# Substitutions in a minibinder against ribosomal protein uS11

The target was bacterial small ribosomal subunit protein uS11.

Target sequence: MSKIKKPKKTRQIVPHGQAHITASFNNTIVSITDEKGNVLTWTSGGSANFKGAREATPYAAQVVAEDAIGKAKTLHSIESVDVYIKGIGIGREQAIRGLVSGGVDIKAIFDVTPVPHNGCRKKKVRKL

Starting binder sequence: SEAEARRNVKRHREKVKEFRRLVKELRKTRGRDKRVARRIERLAEEIKDYTIKHADTLVPNDEYQRLAHEYMGLMLEFMALEDLAASQ

All structures and binding outcomes here were computed rather than measured.

## Step 1. Q65F/E82Y

Predicted engagement of the target waned with Q65F/E82Y. Both substitutions placed aromatic rings on binder helix 3, but neither the start nor the variant had a reliable pose, so contacts could not explain the loss.

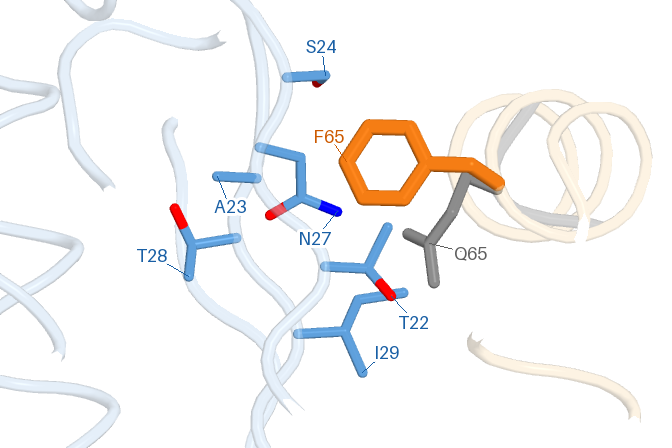
Q65F near target Thr22, Asn27 and Ile29, with the old binder overlaid on the new pose (old side chain gray, new orange, target residues blue). The close-ups each come from a single predicted structure, whose polar contacts are dashed; the text counts only contacts that most of the models share.

## Step 2. E41K

E41K was expected to weaken binding. It reversed a charge on helix 2, but the binder's placement remained too uncertain to identify a target partner.

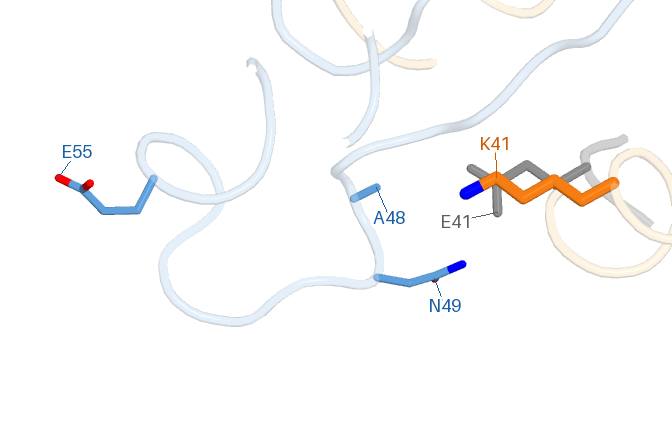
E41K with target Ala48, Asn49 and Glu55.

## Step 3. E41Y/Q65S

E41Y/Q65S was a predicted regression from the start, still the current lead. An acid on helix 2 became aromatic and an amide on helix 3 became a small alcohol, again without a trustworthy pose.

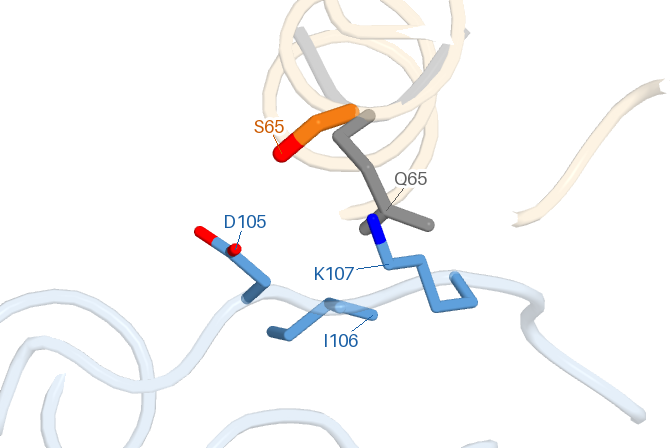
Q65S near target Asp105, Ile106 and Lys107, with the old binder overlaid on the new pose.

## Step 4. H69T

With H69T, modelled binding deteriorated. Neither histidine nor threonine at this helix 3 position gave a dependable pose, leaving the cause unknown.

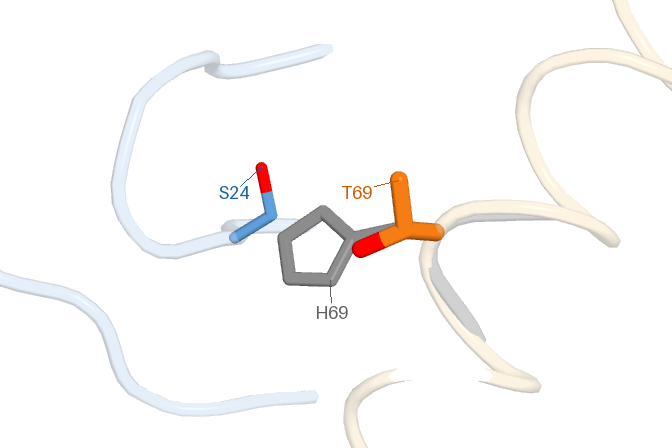
H69T near target Ser24, with the old binder overlaid on the new pose.

## Step 5. I52D

Predicted engagement intensified greatly with I52D, which became the current lead. With isoleucine at this helix 2 position, the binder had no well-defined placement. Its new Asp52 hydrogen-bonded to target Thr41, formed a salt bridge with target Lys71 and rested against target Leu75. A carboxylate suits a neighboring hydroxyl and amine, and this match may have helped settle the pose.

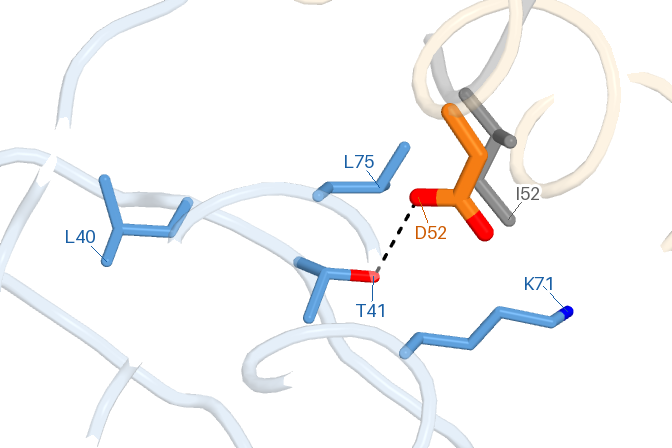
I52D with target Thr41, Lys71 and Leu75.

## Step 6. E45N/A55I

E45N/A55I was expected to weaken binding severely. On helix 2, position 45 traded a faint contact with target Ser47 for one with Lys51. Binder Ala55 had grazed target His76, whereas isoleucine brushed Arg11, Leu40 and Leu75. Binder Asp52 lost its hold on target Thr41 and Leu75, and binder Asp56 lost its hydrogen bond to the target Arg11 backbone. Added bulk may have displaced the helix, though neither substitution was tested alone.

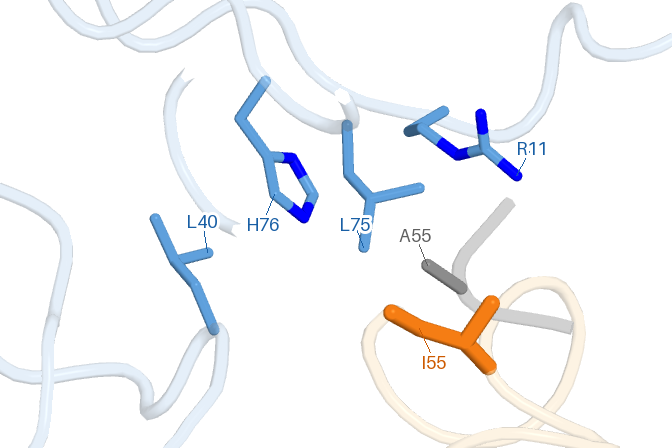
A55I with target Arg11, Leu40, Leu75 and His76.

## Step 7. E45K/L76E

E45K/L76E was a predicted improvement, and both substitutions joined I52D in the current lead. Position 45 only skimmed target Ser47, before and after. On helix 3, Glu76 kept leucine's packing against target Thr22 while adding a hydrogen bond to it and a salt bridge with target Lys86.

Elsewhere, binder Lys48 gained packing against target Ser47, as did binder Met79 against target Thr22 and Ser24, while binder Asp56 lost contacts with target Thr10 and the Arg11 backbone. The new polar pairing was a plausible contributor, but the gain belonged to the two substitutions together.

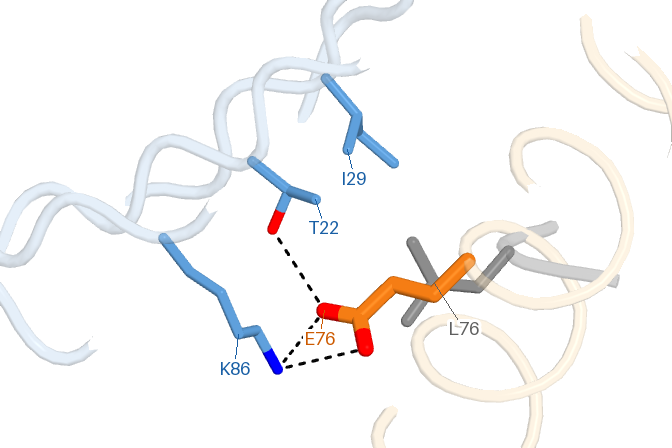
L76E with target Thr22, Ile29 and Lys86.

## Step 8. K48W

With K48W, computed binding held steady. Lys48, on binder helix 2, had lain against target Trp42, Thr43 and Ser47, hydrogen-bonded to Thr43 and the Trp42 backbone, and formed a salt bridge with Asp67. Tryptophan kept the backbone bond and packed against target Trp42, Ser47 and Lys71. The salt bridge thus appeared dispensable, but the substitution was not carried forward.

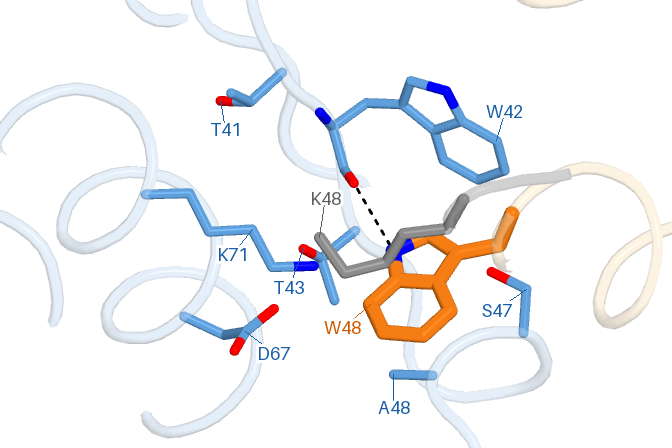
K48W with target Trp42, Ser47, Asp67 and Lys71.

## Step 9. K48S/D52V

Predicted engagement persisted essentially unchanged with K48S/D52V, and the current lead stayed. Serine retained only packing against target Trp42. Binder Asp52, whose contacts in the current lead had narrowed to the hydrogen bond with target Thr41, gave way to a valine resting on target Lys71. Aspartate was therefore not essential in this background, and the contacts did not explain why so much polar bonding could be spared.

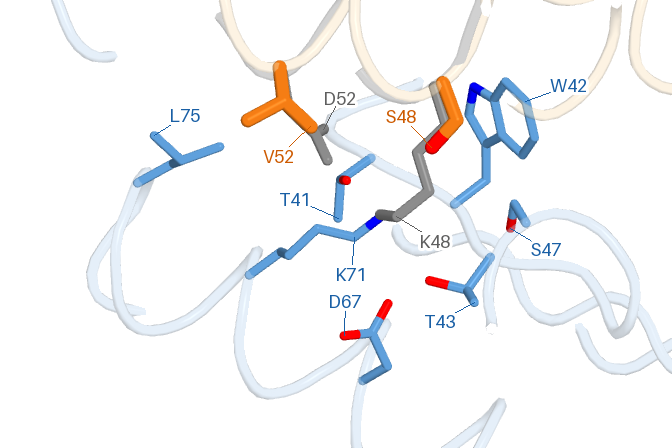
K48S/D52V with target Thr41, Trp42, Asp67 and Lys71.

## Step 10. A44L/Y71P

A44L/Y71P was expected to weaken binding drastically. Binder Ala44 had grazed target Ser47, and binder Tyr71 had packed against target Trp42; neither replacement held a consistent contact. The pose shifted, separating binder His69 from target Gly37 and Val39, and binder Met72 from target Trp42. Proline lacks the backbone amide hydrogen that a helix uses and may have distorted helix 3, although a contribution from the leucine could not be excluded.

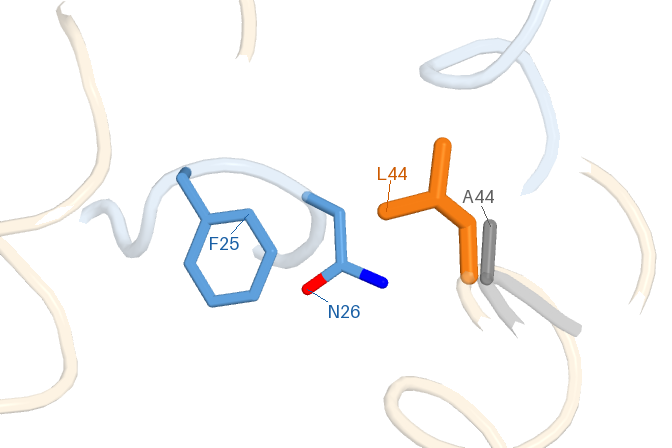
A44L near target Phe25 and Asn26, with the old binder overlaid on the new pose.

## Step 11. K45S

K45S brought no appreciable predicted change from the current lead and was not kept. Serine, like lysine, made only glancing contact with target Ser47, suggesting that a positive charge here mattered little.

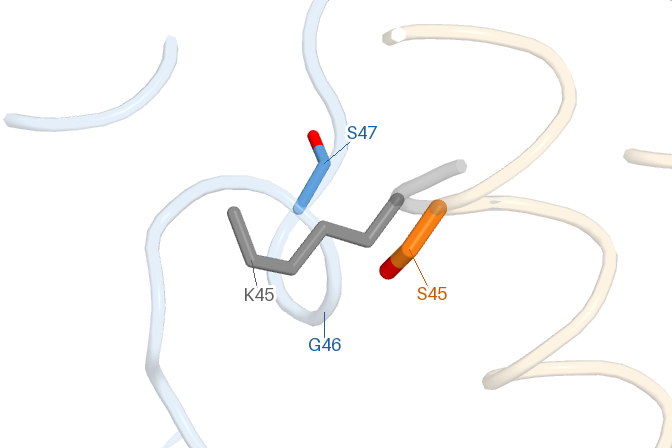
K45S with target Gly46 and Ser47.

## Step 12. K48Y/P60L

With K48Y/P60L, modelled binding deteriorated. Tyrosine packed against target Trp42, Ser47 and Lys71, and replaced lysine's polar contacts with hydrogen bonds to Asp67 and Lys71. In the binder loop, leucine met target Gln12 just as proline had. Binder Glu41 and Glu82 also moved away from the like-charged target Glu55. These contacts did not readily explain the decline. Losing proline's rigidity was one possibility, but the two substitutions were not separated.

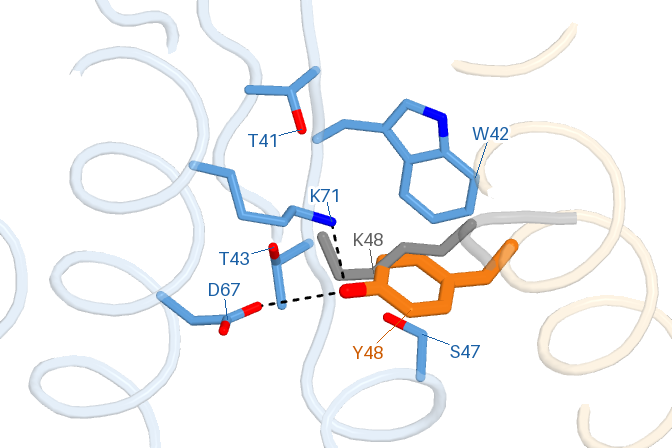
K48Y with target Trp42, Ser47, Asp67 and Lys71.

## Step 13. F78R

Predicted engagement stayed about the same with F78R, which was not adopted. Phenylalanine on helix 3 had only brushed target Asn27, and arginine found no lasting partner, as might be expected at the interface's edge. Binder Glu76 gained packing against target Lys86, binder Lys48 lost packing against target Thr43, and binder Glu41 and Glu82 drew away from target Glu55.

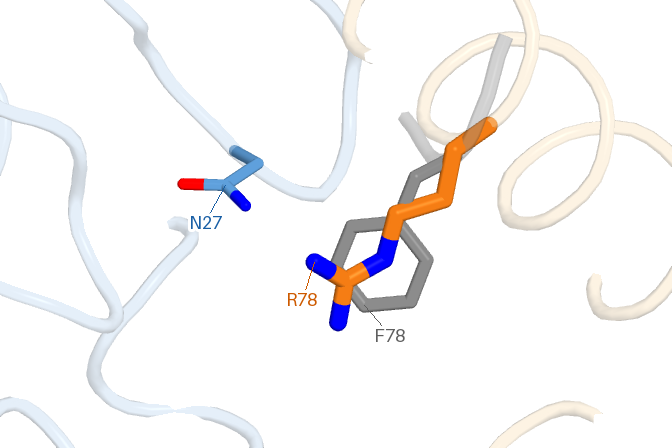
F78R with target Asn27.

## Step 14. K48D

K48D was expected to weaken binding. Aspartate hydrogen-bonded to target Trp42 and packed against it and Ser47, but lysine's links to target Thr43 and Asp67 disappeared. Binder Ile47 also lost contact with target Trp42. Since other variants had shed the salt bridge harmlessly, the likelier causes were a negative charge near target Asp67 and the lost neighboring packing.

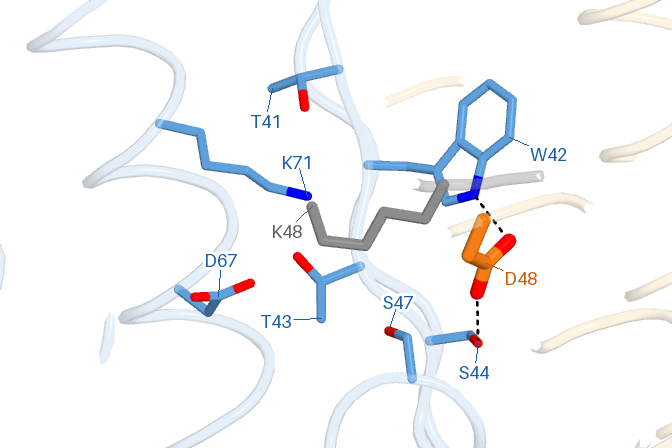
K48D with target Trp42, Thr43, Ser47 and Asp67.

## Step 15. K48S

K48S alone was predicted to roughly match the current lead, which was retained. Serine gave up lysine's contacts for a hydrogen bond to target Lys71, and binder Asp52 gained packing against that same residue. Tolerance of so small a side chain suggested that aspartate's drawback at position 48 had been its charge more than its length.

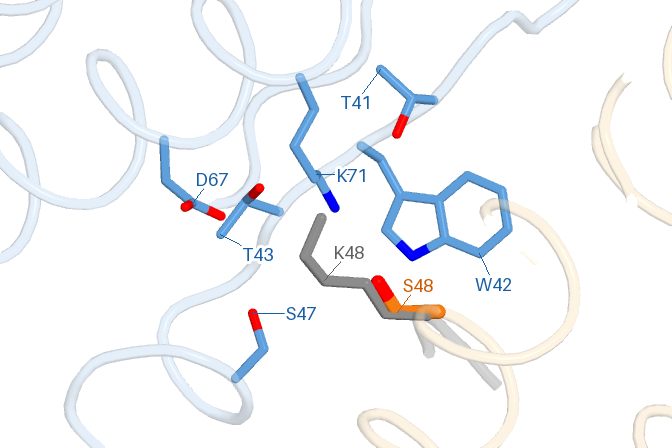
K48S with target Trp42, Asp67 and Lys71.

## Step 16. M72D

With M72D, computed binding deteriorated sharply. Met72, on binder helix 3, had nestled against target Ile29 and Trp42, and with aspartate the binder could no longer be placed reliably. A short, charged side chain probably could neither cover this hydrophobic patch nor repay the cost of shedding its water.

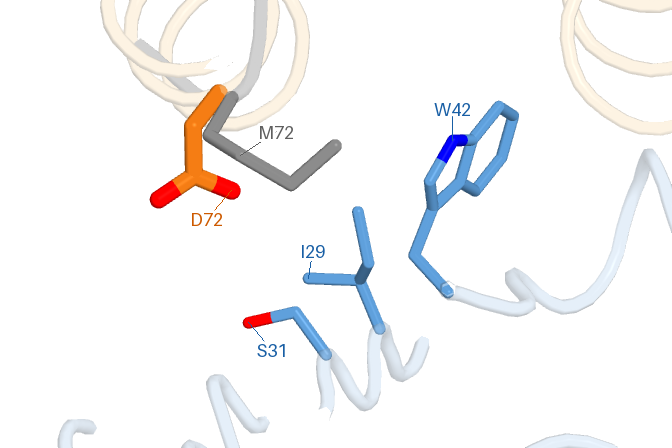
M72D near target Ile29, Ser31 and Trp42, with the variant overlaid on the earlier pose.

## Step 17. V59L/M75A

Predicted engagement was largely unchanged with V59L/M75A, and neither substitution was kept. Binder Val59 had contacted target Leu40 and His76, whereas leucine retained only Leu40. Shortening binder Met75 left just a faint touch on target Ile29. Binder Lys48 lost packing against target Thr43, and binder Glu41 moved away from target Glu55. In this pairing, Met75 appeared less important than Met72.

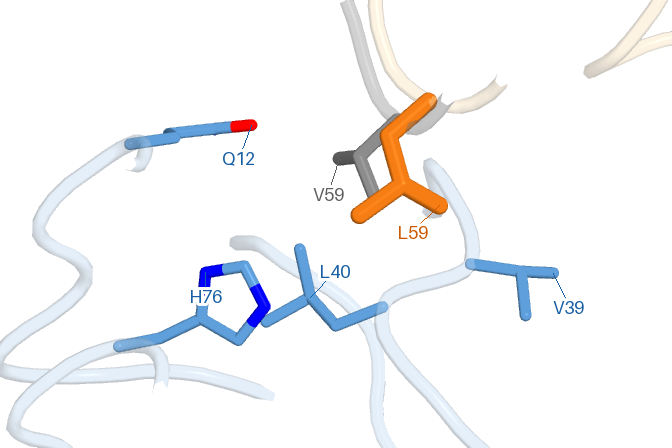
V59L with target Gln12, Val39, Leu40 and His76.

## The final design and what the predictions favored

The best design was E45K/I52D/L76E from step 7, which had a confidently modelled interface and was predicted to bind far better than the start.

Final binder sequence: SEAEARRNVKRHREKVKEFRRLVKELRKTRGRDKRVARRIERLAKEIKDYTDKHADTLVPNDEYQRLAHEYMGLMEEFMALEDLAASQ

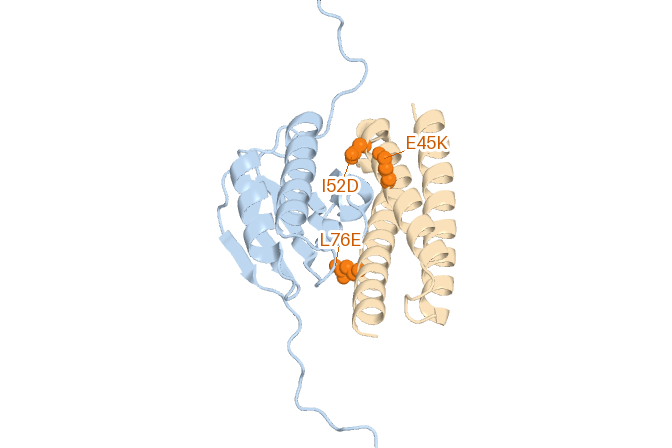
The final complex, with the target pale blue, the binder pale orange and side chains that differ from the start as orange spheres.

The predictions favored hydrophobic cover for target Ile29 and Trp42, supplied by binder Ile47, Tyr71, Met72, Met75 and Met79. The evidence for a long nonpolar side chain was clearest at position 72.

Polar contacts surrounded this center. Binder Asp52 met target Thr41, although valine was tolerated alongside K48S, and binder Glu76 met target Thr22 and Lys86. Binder Gln65 and His69 hydrogen-bonded to the target backbone at Val39 and Gly37, while binder Glu82 and Asp83 reached the target loop from Phe25 to Asn27; none of these four was varied once the pose had settled.

Binder position 48 accepted lysine, tryptophan or serine, and positions 45 and 78 also had latitude. The predictions disfavored aspartate at 48 and especially at 72. On the weaker evidence of paired substitutions, they also argued against proline within helix 3, added bulk at 44 or 55, and the combination K48Y/P60L.